# Editing a nanobody against a YolD-like family protein

The target was a YolD-like family protein from Bacillota.

Target sequence: MKEEDRGMKKWAPYKSLIEQGAALNKLRYQKNKIEKPKISNERAEEINSILSFYDNETLAIKYFKDGYLYWIEGKLDKIDPLFKCLEINKHTIAFKDIIEVIKK

Starting nanobody, numbered sequentially along the chain: QVQLVESGGGSVQAGGSLRLSCAASGYTSSILAYGWFRQAPGKEREGVAALYLILETTYYADSVKGRFTVSLDNAKNTVYLQMNSLKPEDTALYYCAAPAPTRTRSGSLVSYVYWGQGTQVTVSA

All structures and binding effects described here were predicted by computation, not measured.

## Round 1: Tyr59Val + Val113Ala

Once the binder took on Tyr59Val + Val113Ala, its predicted engagement with the target was enhanced, and the variant became the baseline. In CDR2, valine kept the packing that tyrosine had made against the target's helical Glu45. Position 113 in CDR3 had no steady contact in either form. Elsewhere, the binder's Tyr52 gained packing on target Ser52, and its Val110 on target Phe53. The interface may have settled more closely, though neither edit could be credited separately.

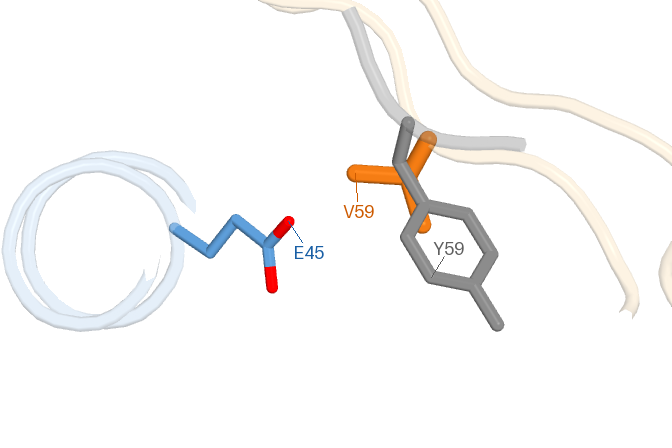
Tyr59Val beside target Glu45, with the old side chain in gray, the new one in orange and the target in blue. Only one of the repeated predictions is pictured each time, with dashes for its possible hydrogen bonds; the discussion ignores those that don't recur across predictions.

## Round 2: Arg103Ser + Arg105His

The Arg103Ser + Arg105His variant was predicted to bind more tightly than the baseline, and replaced it. In CDR3, Arg103 had only grazed the target loop of Tyr54, Asp55 and Asn56, and serine made no lasting contact. Position 105 exchanged a backbone hydrogen bond to target Asp55 for packing on Asn56. Shedding a long, flexible side chain that did little at the interface may have helped.

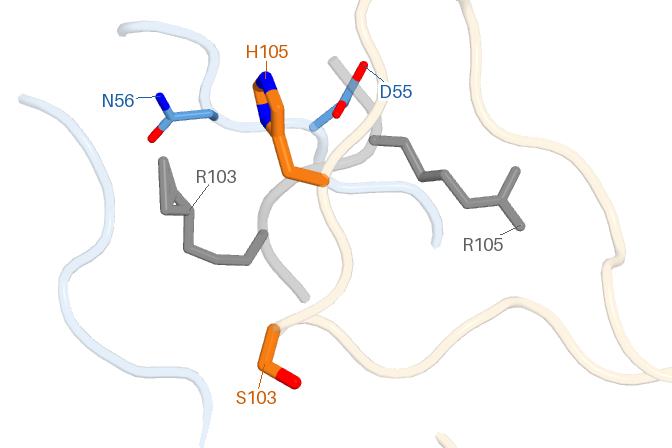
Arg103Ser and Arg105His near target Asp55 and Asn56.

## Round 3: Tyr52Leu

For the Tyr52Leu variant, the modelled interface bound far worse, and the edit was dropped. The CDR2 tyrosine had packed against Asn48 on the target's helix; with leucine, the binder could not be placed reliably. Leucine is hydrophobic but lacks the broad, flat ring that probably suited this surface.

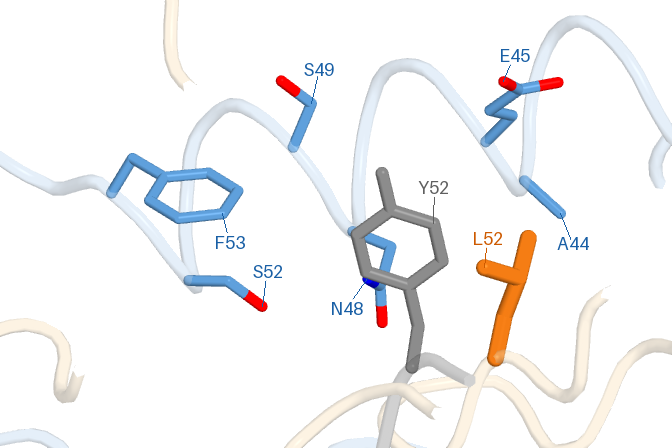
Tyr52Leu among target Asn48, Ser49, Ser52 and Phe53.

## Round 4: Tyr52His

Per the model, Tyr52His severely impaired recognition of the target, so tyrosine stayed. No dependable binding geometry emerged in place of the packing on target Asn48. Histidine offers a flat ring, but a smaller, more polar one, suggesting that the site needed tyrosine's size or hydroxyl as well as its aromatic character.

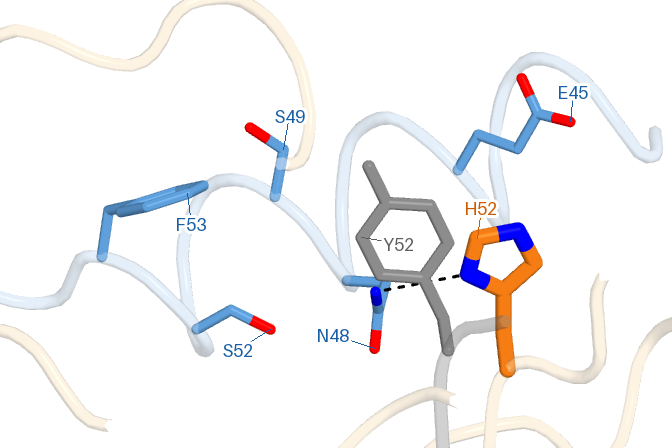
Tyr52His beside target Asn48, Ser52 and Phe53.

## Round 5: Tyr52Arg + Val110Leu

With Tyr52Arg + Val110Leu, predicted engagement fell sharply, and neither edit was kept. Tyr52 had rested on target Asn48 and the CDR3 residue Val110 on target Asp55, but the variant's placement was uncertain. Given the earlier results at position 52, losing tyrosine could have been sufficient, which left the effect of Leu110 unknown.

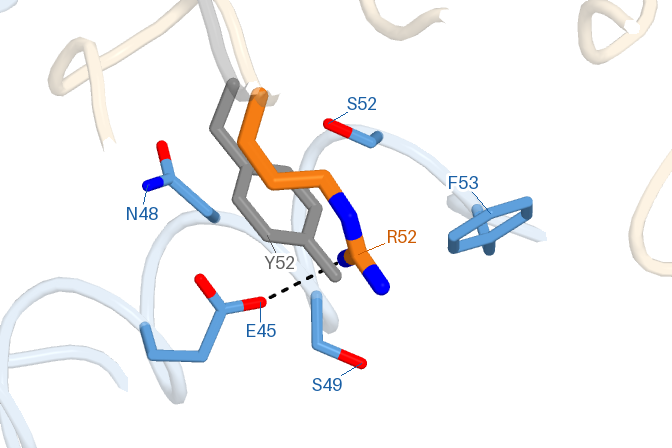
Tyr52Arg near target Glu45, Asn48 and Ser52.

## Round 6: Glu56Asp + Thr102Leu

The Glu56Asp + Thr102Leu variant was expected to bind far less tightly than the baseline, and was set aside. Glu56 in CDR2 had formed a salt bridge with target Lys84, while Thr102 in CDR3 had packed on target Ile79, both on strands. The variant had no well-defined binding mode. Aspartate may have been too short to reach the lysine, or leucine too bulky for its site.

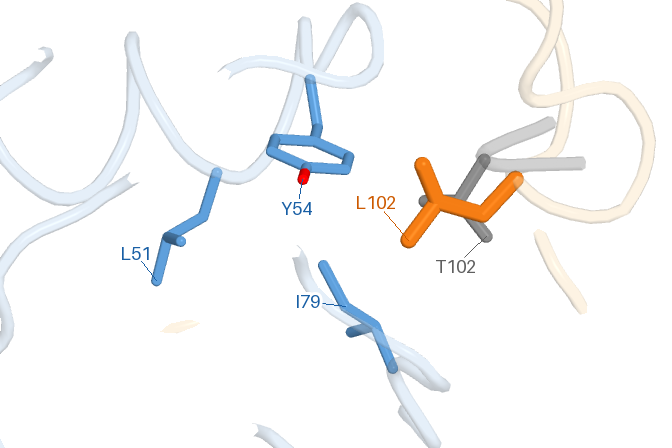
Thr102Leu near target Leu51, Tyr54 and Ile79.

## Round 7: Leu55Pro

For Leu55Pro, computed binding was far worse, and the baseline stood. This CDR2 leucine had packed against the target's helical Ala44, Ile47 and Asn48, with its backbone hydrogen-bonded to Asn48. With proline, no convincing complex formed. Proline has less reach, lacks an amide hydrogen and restricts the backbone, so it could have disturbed both kinds of interaction.

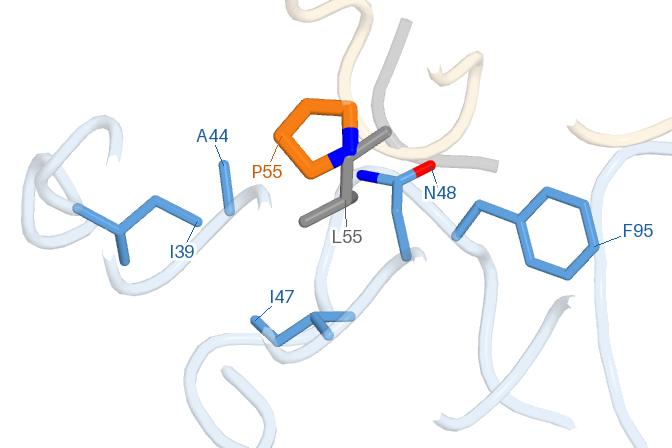
Leu55Pro facing target Ala44, Ile47 and Asn48.

## Round 8: Ile54Thr

In the model, Ile54Thr impaired recognition, and it was not adopted. Like isoleucine, threonine at this CDR2 position packed on target Leu51 and Phe95, and it added a hydrogen bond to target Asn48. The binder's Thr102, however, lost its contact with target Ile79. The new bond apparently did not repay the cost of a smaller, more polar side chain on a hydrophobic patch.

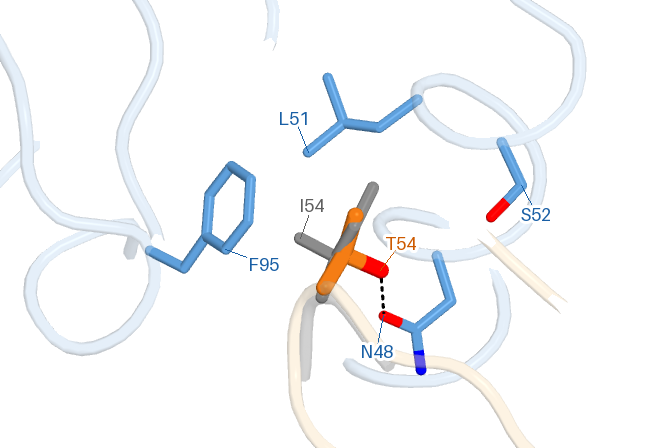
Ile54Thr beside target Asn48, Leu51 and Phe95.

## Round 9: Leu53Pro + Thr102Tyr

When the binder took on Leu53Pro + Thr102Tyr, predicted engagement was greatly impaired, and both edits were discarded. Leu53 in CDR2 had only brushed target Phe95, and Thr102 had lain against target Ile79. The variant could not be docked with confidence. Proline might have distorted CDR2, or tyrosine might have crowded the interface; the pair did not distinguish these causes.

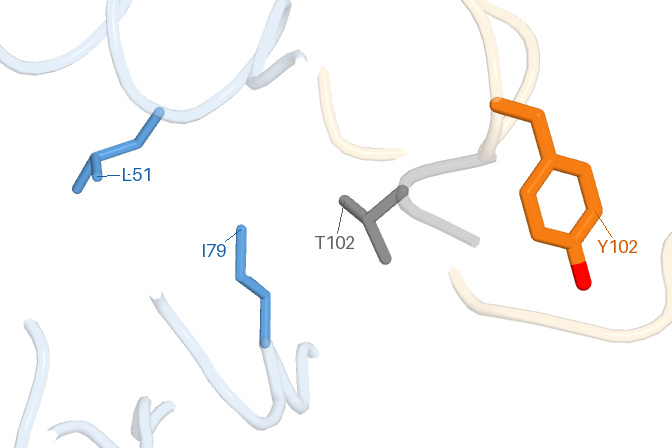
Thr102Tyr near target Leu51 and Ile79, with the variant laid onto the earlier design's pose.

## Round 10: Ile54Trp + Thr102Ser

The Ile54Trp + Thr102Ser variant was predicted to bind much more weakly, leaving the baseline unchanged. Ile54 had sat against target Leu51 and Phe95, and Thr102 against target Ile79, but the variant found no reliable position. Tryptophan overfilling the hydrophobic site was a plausible cause, although the loss of threonine's methyl group could not be excluded.

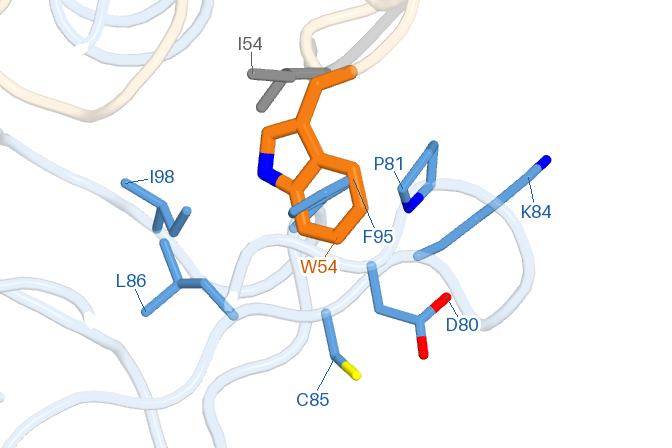
Ile54Trp near target Pro81, Lys84 and Phe95, with the variant laid onto the earlier design's pose.

## Round 11: Leu55Gly + Tyr112Asp

For Leu55Gly + Tyr112Asp, the modelled interface was far poorer, and the pair was rejected. Glycine removed the side chain that had covered target Ala44, Ile47 and Asn48. In CDR3, aspartate put a charge where a ring had packed on target Phe53. Either loss of nonpolar surface could explain why no credible arrangement remained.

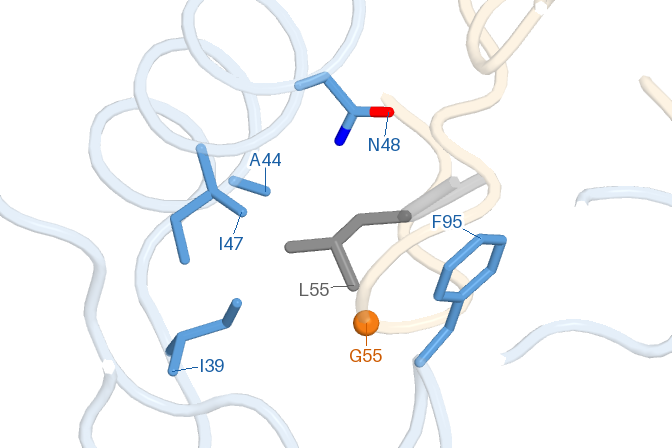
Leu55Gly opposite target Ala44, Ile47 and Asn48.

## Round 12: His105Arg

Per the model, His105Arg left recognition about the same, and the baseline kept histidine. The restored arginine packed on target Asp55 and formed a salt bridge with it, replacing histidine's packing on target Asn56. Such a bridge may bring little net gain when water competes for both charges. This reversal also pointed to Arg103Ser as the likelier source of the gain in round 2.

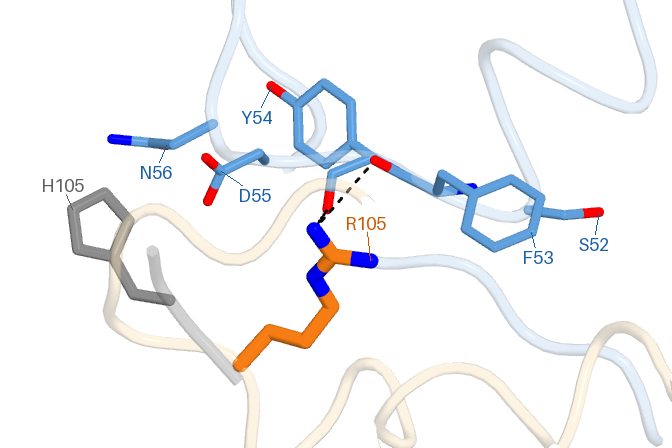
His105Arg beside target Asp55 and Asn56.

## Round 13: Ser111Asn

With Ser111Asn, predicted engagement was preserved, but without a gain the edit was not carried forward. Both small polar residues at this CDR3 position made only glancing contact with target Phe53. The binder's Thr102 lost its packing on target Ile79 at no evident cost, suggesting that this contact was dispensable.

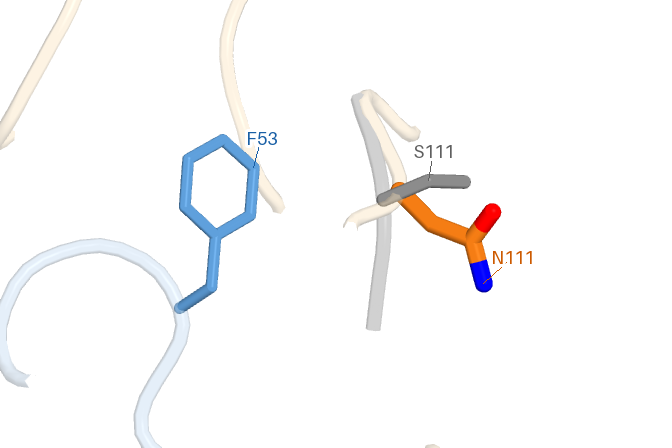
Ser111Asn next to target Phe53.

## Round 14: Glu56Tyr + Gly107Leu

The Glu56Tyr + Gly107Leu variant was expected to bind less tightly than the baseline, and was dropped. Tyrosine gave up the salt bridge to target Lys84 and found no steady partner. In CDR3, Gly107 had lightly touched target Asp55, whereas leucine held no contact. The missing charge pair was a likely cause, though replacing a flexible glycine could also have mattered.

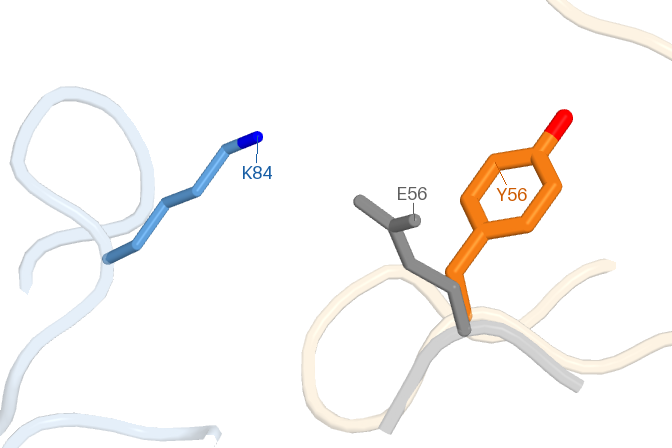
Glu56Tyr near target Lys84.

## Round 15: Pro99Val + Val110Thr

For Pro99Val + Val110Thr, computed binding was far better, and this variant became the baseline. Val99 in CDR3 packed on target Phe53, as proline had. Thr110 replaced valine's packing on target Asp55 with hydrogen bonds to the backbone of target Ser52 and Tyr54. The binder's Ser29 gained packing on target Leu82 and its Ile54 on target Ser52, while Thr102 left target Ile79.

Threonine resembles valine in shape but carries a hydroxyl, which probably suited the exposed backbone at the end of the target's helix. Removing proline may also have relaxed CDR3, so the credit belonged to the pair.

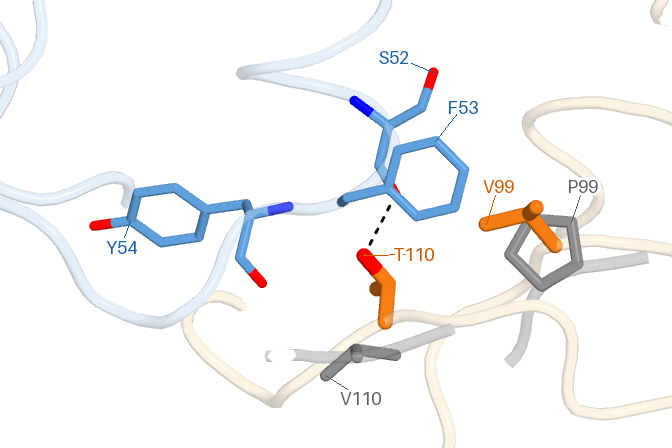
Pro99Val and Val110Thr beside target Ser52, Phe53 and Tyr54, with the old binder laid onto the new pose.

## Round 16: Leu55Glu + Ser108His

In the model, Leu55Glu + Ser108His badly impaired recognition, and neither edit was retained. Leu55 had packed on target Ala44 and Ile47 and hydrogen-bonded through its backbone to Asn48; Ser108 in CDR3 had just grazed target Tyr54. The variant's position was unresolved. A carboxylate on that nonpolar patch was probably unfavorable, consistent with the other replacements of Leu55, though histidine may have contributed.

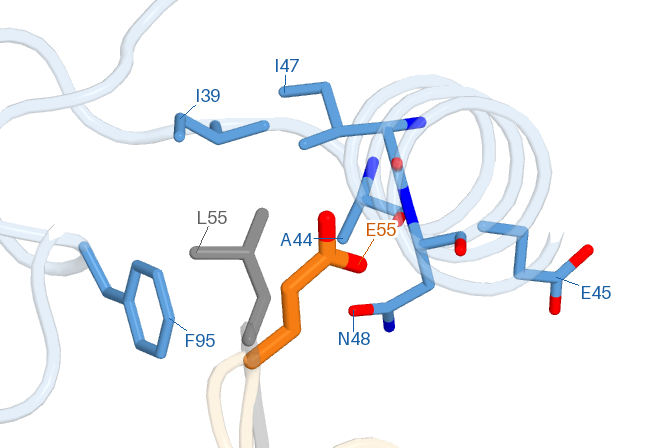
Leu55Glu near target Ala44, Ile47 and Asn48, with the variant laid onto the earlier design's pose.

## Round 17: Val99Tyr

Once the binder took on Val99Tyr, predicted engagement was enhanced, giving a new baseline. Tyrosine still packed on target Phe53, presumably offering it a broader, aromatic surface. The binder's Tyr52 now reached Phe53 too, and its Ser108 packed on and hydrogen-bonded to target Asn56. These gains apparently outweighed the lost contacts of binder Ile54 with target Ser52 and binder Tyr112 with target Phe53.

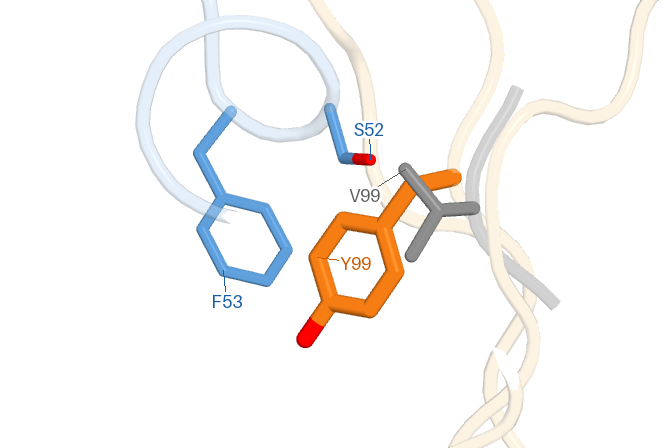
Val99Tyr beside target Ser52 and Phe53.

## Round 18: Val59Tyr + Tyr99Ile

The Val59Tyr + Tyr99Ile variant was predicted to bind far less tightly, and the baseline was kept. Unlike valine, the restored Tyr59 had no steady contact with target Glu45. Ile99 packed on target Ser52 and Phe53, but binder Tyr52 lost Phe53, and binder Ser108 lost its hold on target Asn56. Contacts that had arrived with Tyr99 thus left with it, although position 59 may have shared responsibility.

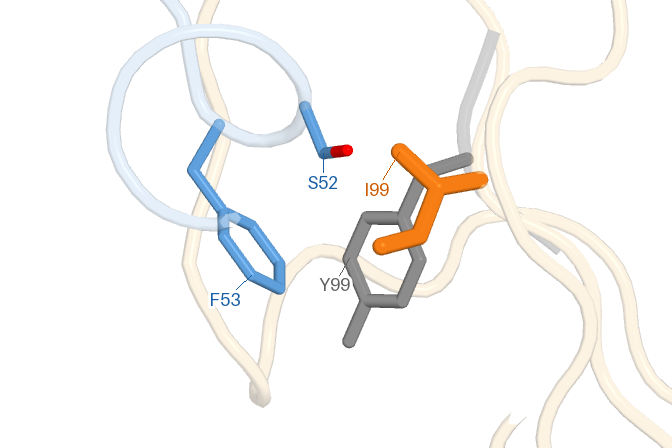
Tyr99Ile beside target Ser52 and Phe53.

## The final design

The best design was the one from round 17, carrying Tyr59Val + Pro99Tyr + Arg103Ser + Arg105His + Val110Thr + Val113Ala relative to the start. It was predicted to bind far better than the starting nanobody, with a confidently modelled interface.

Final sequence: QVQLVESGGGSVQAGGSLRLSCAASGYTSSILAYGWFRQAPGKEREGVAALYLILETTVYADSVKGRFTVSLDNAKNTVYLQMNSLKPEDTALYYCAAYAPTSTHSGSLTSYAYWGQGTQVTVSA

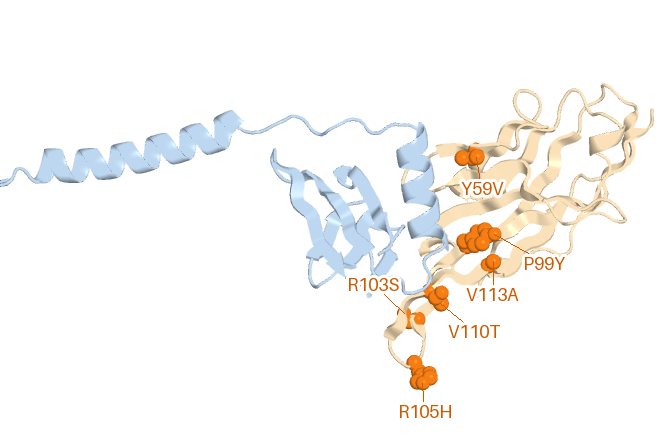
The final complex, with the target in pale blue, the binder in pale orange and the side chains that differ from the start as orange spheres.

## What the target wants from a binder

The predictions favored keeping the core of CDR2 against the target's helix. Binder position 52 needed tyrosine over target Asn48, Ser52 and Phe53. Position 54 did best with a medium-sized hydrophobic residue, isoleucine, on target Leu51 and Phe95, and position 55 with leucine on target Ala44 and Ile47. Around this core, binder Glu56 paired with target Lys84, Thr57 hydrogen-bonded to target Asn48, and Val59 packed on target Glu45.

In CDR3, the predictions favored an aromatic residue at 99 against target Phe53, a small one at 103, and threonine at 110, which finally hydrogen-bonded to target Asp55 and the backbone of Tyr54. The binder's Ser108, Leu109 and Ser111 added hydrogen bonds along the target's Ser52 to Asn56 stretch. Binder Leu109 also packed on target Tyr54, Leu76, Lys78 and Ile79, and Leu32 of CDR1 on target Ser52, Ile79 and Pro81, though neither leucine was varied. Positions 105 and 111 tolerated the alternatives tried.

The predictions disfavored replacing Tyr52, putting proline at 55 or making position 54 polar. On the weaker evidence of paired edits, they also argued against glycine or a charge at 55, a bulky ring at 54, and giving up Glu56. An added hydrogen bond or salt bridge was not enough in itself to improve predicted binding; polar groups seemed most useful where they met the target's exposed backbone and left the hydrophobic packing intact.